Q: What are the target and the starting design?

A: The target is a peptidyl-prolyl cis-trans isomerase from Lygus hesperus: MAATLPKVYMQISHAGKPIGCITFSLYDDIAPLTAANFRFLAQGTKITPAINRPLTFCGSFFHRVIRNFMVQGGDITHFNGLGGYSIYGRLFKDENFAVLHDRAYLLSMANAGPHTNSSQFFITTKPCPHLNGKHVVFGEVCGGHHVVDYMQNVPTDTLFRPRQPLLVQECGLLSD

The starting design is a 63-residue minibinder: GMSEFFSKEERKEILEELLEVVKRHKGKFSRERMKKIVSLLREMFSEFPDEDYEKMGLSEYKE

Computed backbone of the complex, before any changes:
Amino acid sequence: MAATLPKVYMQISHAGKPIGCITFSLYDDIAPLTAANFRFLAQGTKITPAINRPLTFCGSFFHRVIRNFMVQGGDITHFNGLGGYSIYGRLFKDENFAVLHDRAYLLSMANAGPHTNSSQFFITTKPCPHLNGKHVVFGEVCGGHHVVDYMQNVPTDTLFRPRQPLLVQECGLLSD
Amino acid sequence: GMSEFFSKEERKEILEELLEVVKRHKGKFSRERMKKIVSLLREMFSEFPDEDYEKMGLSEYKE
Repeated sequence: MAATLPKVYMQISHAGKPIGCITFSLYDDIAPLTAANFRFLAQGTKITPAINRPLTFCGSFFHRVIRNFMVQGGDITHFNGLGGYSIYGRLFKDENFAVLHDRAYLLSMANAGPHTNSSQFFITTKPCPHLNGKHVVFGEVCGGHHVVDYMQNVPTDTLFRPRQPLLVQECGLLSD
Repeated sequence: GMSEFFSKEERKEILEELLEVVKRHKGKFSRERMKKIVSLLREMFSEFPDEDYEKMGLSEYKE
């Protein structure tokens, strides 16, 4: 009954140990279609016939972590940064660039160029103005900032892959 | 095209939920912005008829 749509949560583990919960407020008043995709994938879809598993962030990884820049996840098909899928199809258009990457803890769409949004996303850990006009910002962290700070500081290899998994152990919508 | 991951029935359920979200912005977004959002939805869900938008009171935002 709220005028606002539910927040999203992600329970994160590192090397198999829970490290906390990230909660997101989505900018439904700015990028409603981009926000809706994220919310649907947080709930998880039912079985998809082509891949015989649901499309969900649950069980996916934050596969790319760059300290003092961002943490990236949401590859729900390949789990390694090569994939992704959306409720609109494999790719969907950039909805708008109204929100700038002007601070840490913003939620933004990863992509491979114009109009290539799927499911991959990143959370900023500092201002990223070089991404303005290129990535759609559609929300922000509203709880669990310390979890994001932990995540950006995990050991990584030379390709910025965490040496131990950062797993989305559970995710969904928050009621209230 | 979404047939490889979602049935047409599932896509209709998704569209109906999205239209409920868009309907909540009626009167809050400008008319021009509502038209843009509805146009994007029609493009992404082009297999469904205008009747689905009429049921939600969104037919006035047809371009």

All structures and binding outcomes here are computational estimates, and none has been measured.

Q: How does the binder sit?

A: Its N-terminal loop lays F5 and F6 against a target patch that includes L55, Y85 and I87. From its first helix, I14 and L18 meet target F40. From its second, I37, L40 and L41 cover target P32 and L33, while R33 and E43 make polar contacts. Binder M44 and F45 rest against target Y88.

Q: So if I introduce M2E into the binder, does binding go down?

A: No, predicted binding holds steady. Methionine in this loop lies against target Y88 and G89, whereas glutamate only grazes Y85 and G89. That packing seems dispensable. The start remains the working design.

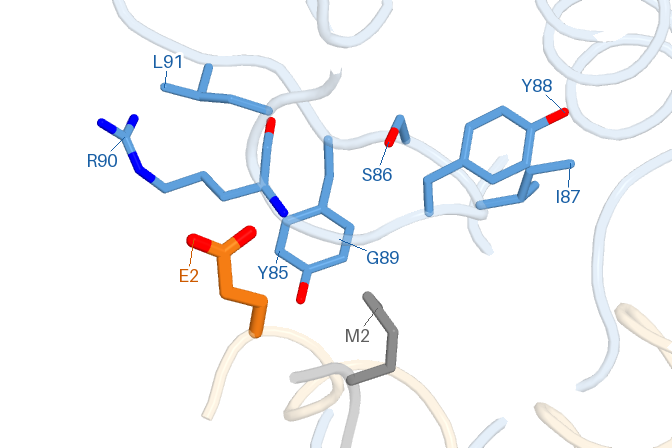
Binder swap M2E near target Y85, Y88 and G89, with the old side chain gray, the new one orange and target residues blue. Here and below, any dashes link polar atoms that lie close in one sampled model; the discussion ignores those that don't recur across predictions.

Q: Consider R33I. Does it raise, lower or preserve binding?

A: It lowers predicted binding. This second-helix arginine hydrogen-bonds to the backbone of target D29 and I30. Isoleucine's side chain cannot do that, which may be why the mutant has no reliable placement.

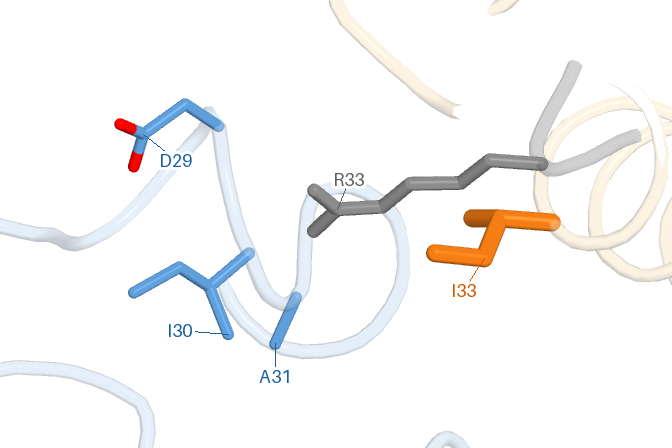
R33I beside target D29 and I30.

Q: Quick question: does R33H/F45L make the binder bind better?

A: No, it is predicted to bind worse, and its pose is uncertain. Histidine may be too short for arginine's backbone bonds, and leucine removes a loop aromatic from target Y88. Either swap could be responsible.

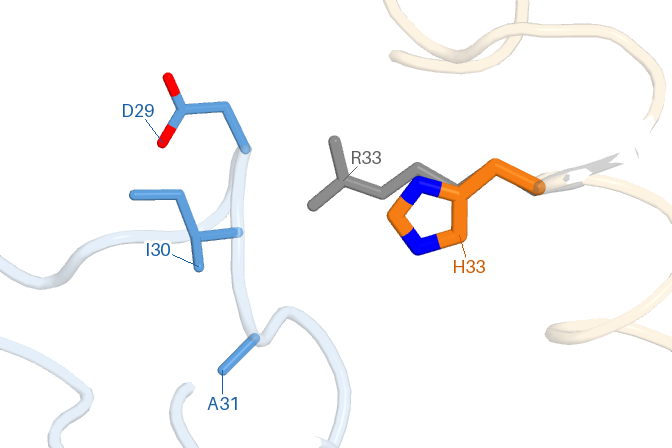
R33H near target D29 and I30, with the mutant laid onto the earlier pose.

Q: Predict the direction in which F5E/K36M shifts affinity.

A: Downward; computed affinity drops, with no dependable pose. Binder F5 nestles among target T48, I51, L55 and Y85, a largely nonpolar patch ill suited to a charge. Second-helix K36 only brushes target E95, so F5E is the likelier cause, though it is not isolated.

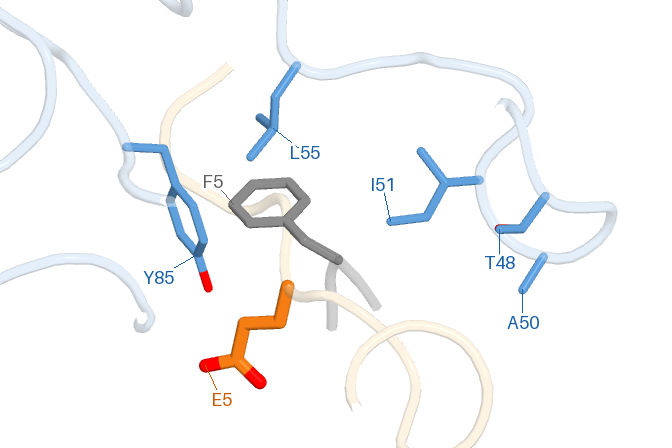
F5E among target T48, I51, L55 and Y85.

Q: If I introduce F5Y/R11L, does binding go down?

A: Yes, predicted binding drops, and the docking is unresolved. Tyrosine keeps the loop's ring and adds a hydroxyl. Leucine replaces a first-helix arginine that lightly touches target I87 and Y88. The old contacts don't reveal which matters.

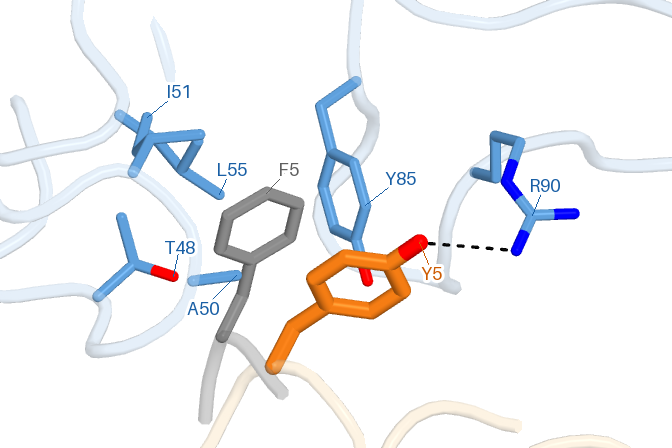
F5Y near target T48, I51, L55 and Y85.

Q: Consider L41F. What does it do to binding?

A: It lowers modelled binding. This second-helix leucine sits against target L33. The mutant can't be placed with confidence, perhaps because a bulky, rigid ring doesn't fit there.

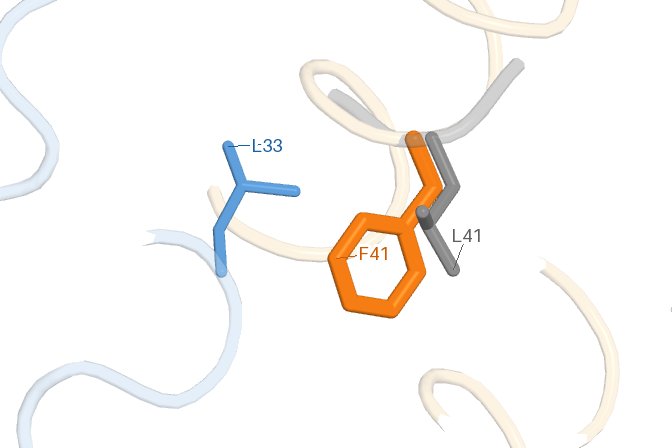
L41F next to target L33.

Q: Does M2Q/I14S improve binding?

A: No, it is expected to bind worse, without a settled pose. Binder I14 covers target F40 and I87, and small, polar serine would leave them exposed. Since position 2 tolerates glutamate, I14S is the likelier cause.

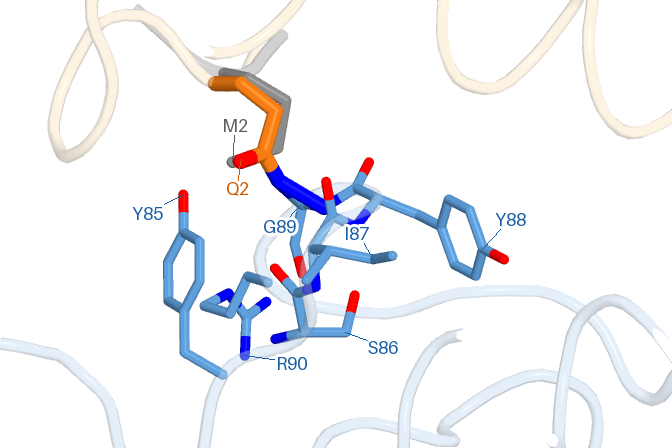
M2Q near target Y85, Y88 and G89.

Q: Which way does S3N shift affinity?

A: Upward, by prediction. The loop serine has no lasting target contact, while the longer asparagine just reaches target Y85, Y88 and G89. Binder E13 also gains a salt bridge to target K46, so the benefit may be partly indirect. This becomes the working design.

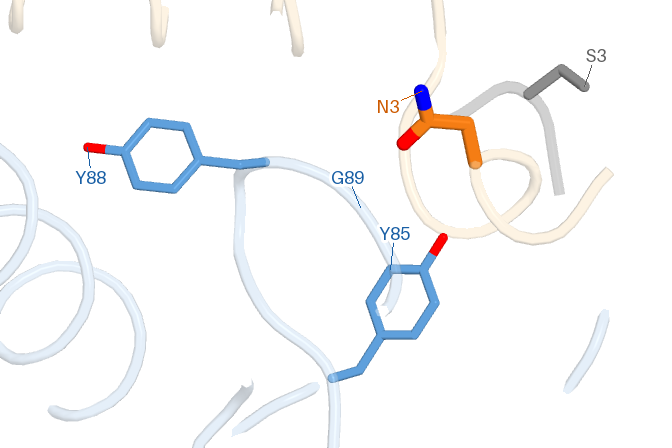
S3N beside target Y85, Y88 and G89.

Q: So if I add F45A, does binding go down?

A: Yes, computed binding falls, and no clear pose emerges. Alanine's methyl group probably cannot replace the ring that lies against target Y88.

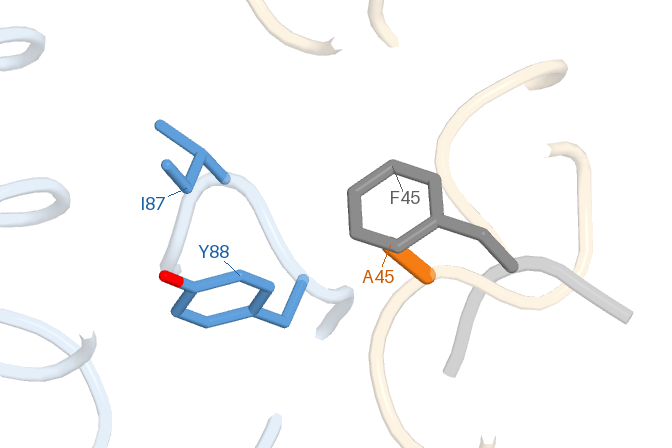
F45A near target I87 and Y88.

Q: Consider E43Q. Does it raise, lower or preserve binding?

A: It lowers predicted binding. The second-helix glutamate forms a salt bridge with target K93, which neutral glutamine only skims. Binder F5 also loses its contact with target T48. With the shapes so similar, the charge seems to be what counts.

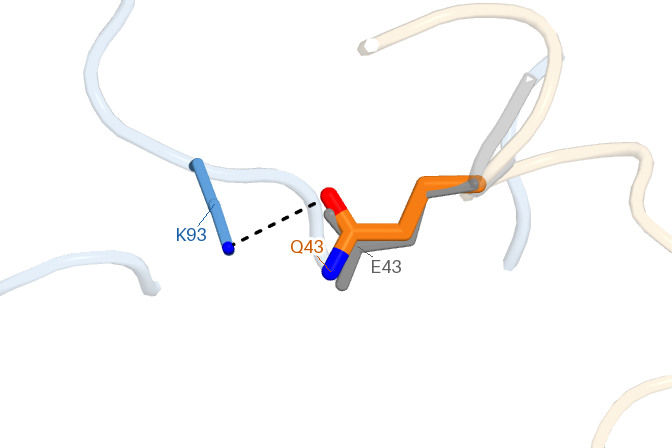
E43Q facing target K93.

Q: Does E4D make it bind better?

A: No, modelled binding is worse and the placement doubtful. Aspartate keeps the charge on a shorter side chain, and the original loop glutamate hardly reaches target A50. The contacts don't explain this loss.

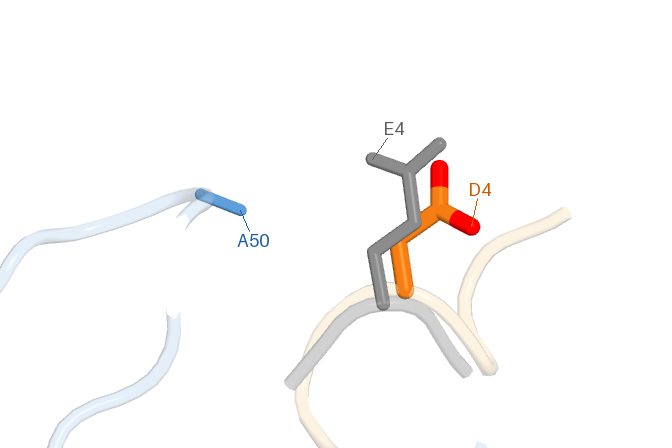
E4D near target A50.

Q: Predict the direction for L18F.

A: Sharply downward; predicted affinity falls a long way. In the working design, this first-helix leucine rests on target Y88. Phenylalanine yields no trustworthy pose, suggesting that it overfills the space between helix and target.

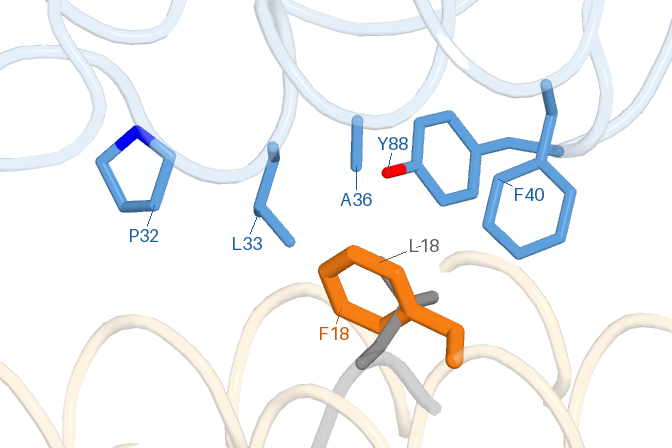
L18F among target L33, A36, F40 and Y88.

Q: If I introduce F5Y alone, does binding go down?

A: No, predicted binding goes up. Tyrosine keeps the packing on target I51, L55 and Y85, trades A50 for T77, and makes a backbone hydrogen bond with T48. The patch seems to suit a ring with a polar tip. This casts suspicion on R11L in the earlier pair, although that mutant also lacked S3N. The working design now carries S3N/F5Y.

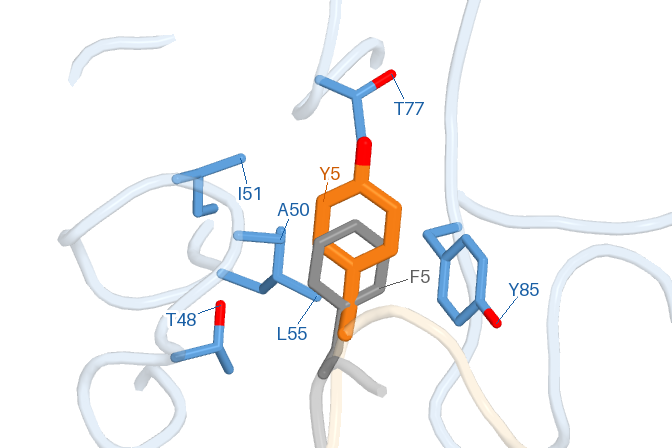
F5Y among target T48, I51, L55, T77 and Y85.

Q: Consider M2N. What happens to binding?

A: Computed binding is preserved. Binder M2 has no stable contact by now, and asparagine makes a backbone hydrogen bond with target Y85. However, binder N3 loses its bond and packing with that residue, and binder Y5 loses its bond to target T48. These changes may cancel, and M2 stays.

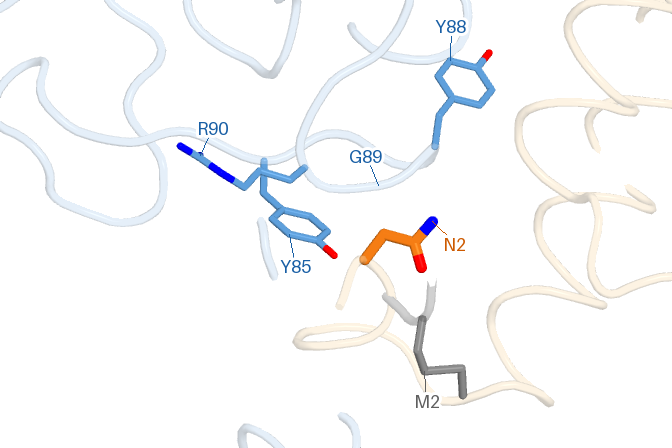
M2N near target Y85, Y88 and G89, with the old binder laid onto the new pose.

Q: Quick question: does E10Q/K36H bind better?

A: Yes, predicted binding rises. First-helix E10 lies against target K46, while glutamine, whose amide can donate a hydrogen bond, bonds to the backbone of target I47. H36 gives up lysine's faint touch on target E95, and binder Y5 loses its bond to target T48. The new bond is a plausible reason, but neither swap is isolated. Both join the working design.

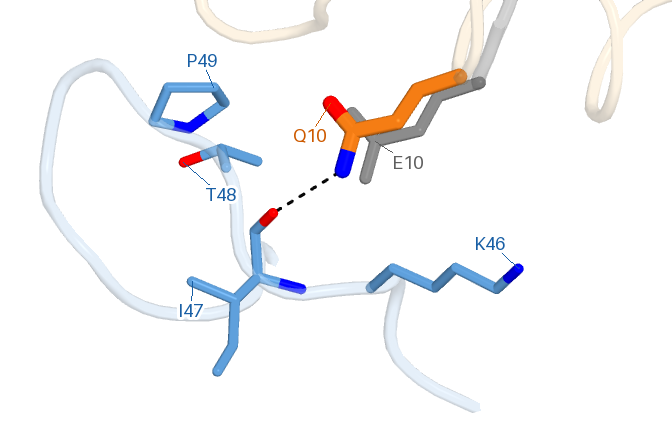
E10Q beside target K46 and I47.

Q: In which direction does Y5R/M44Q shift affinity?

A: Steeply downward, in the prediction, with no credible pose. Arginine replaces the ring set among target I51, L55 and Y85, and glutamine replaces the second-helix methionine on target Y88. Both make nonpolar contacts more polar, so either or both may hurt.

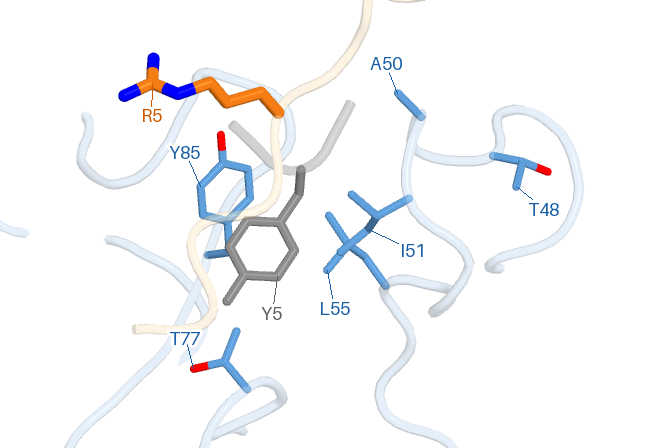
Y5R among target I51, L55, T77 and Y85.

Q: So if I introduce L18F/E43R, does binding go down?

A: Yes, predicted binding drops heavily, and the pose is unreliable. Binder L18, now against target I87 and Y88, again gains bulk, while arginine puts a positive charge opposite target K93. L18F alone is already very costly, so E43R's share is unclear.

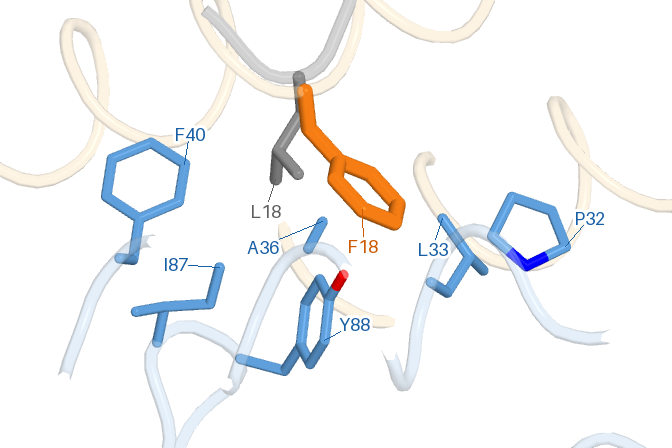
L18F near target F40, I87 and Y88, with the mutant laid onto the earlier pose.

Q: Consider L18V. Does it raise, lower or preserve binding?

A: It raises predicted binding. Where leucine presses on target I87 and Y88, the smaller valine only lightly touches those two, plus L33, A36 and F40. Binder I37 gains packing on target P32 and binder L40 on target E95, while binder R24 leaves target L5. Less bulk may let the helices settle better, which also fits the phenylalanine results. The swap is kept.

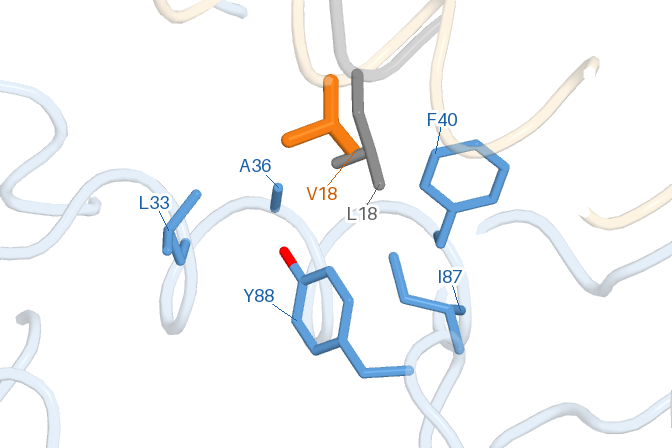
L18V among target L33, A36, F40, I87 and Y88.

Q: Which design is best overall?

A: The one carrying S3N/F5Y/E10Q/L18V/K36H, predicted to bind far better than the start: GMNEYFSKEQRKEILEEVLEVVKRHKGKFSRERMKHIVSLLREMFSEFPDEDYEKMGLSEYKE

Its interface is modelled confidently. Here binder R11 hydrogen-bonds to the backbone of target Y88, and binder H36 to that of target E95.

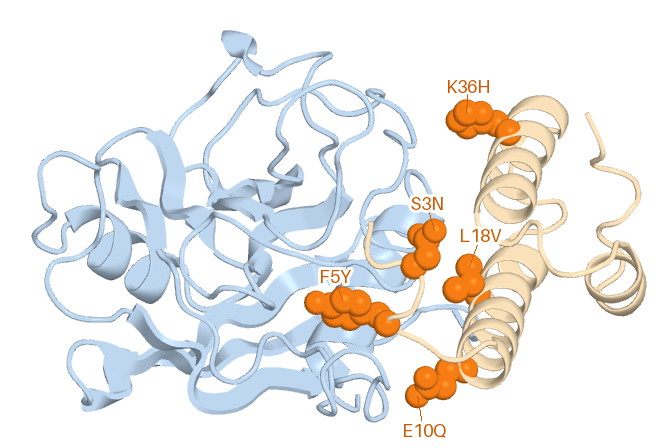
The final complex, with the target pale blue, the binder pale orange and side chains that differ from the start as orange spheres.

Q: What does this target want from a binder?

A: The predictions favor nonpolar cover with polar anchors around it. They favor tyrosine at binder position 5, beside F6, for the target patch around L55 and Y85, and a ring at 45 for target Y88. Aliphatic side chains of the right size suit the helices: valine at 18, leucine at 41 and, on evidence from paired swaps, isoleucine at 14 and methionine at 44.

For anchors, they favor arginine at 33 for the target backbone near I30 and glutamate at 43 for target K93. Asparagine at 3 helps, as does the Q10/H36 pair, while position 2 is fairly permissive.

They disfavor phenylalanine at 18 or 41, losing R33, the F45 ring or the E43 charge, shortening E4, and probably any charge at 5.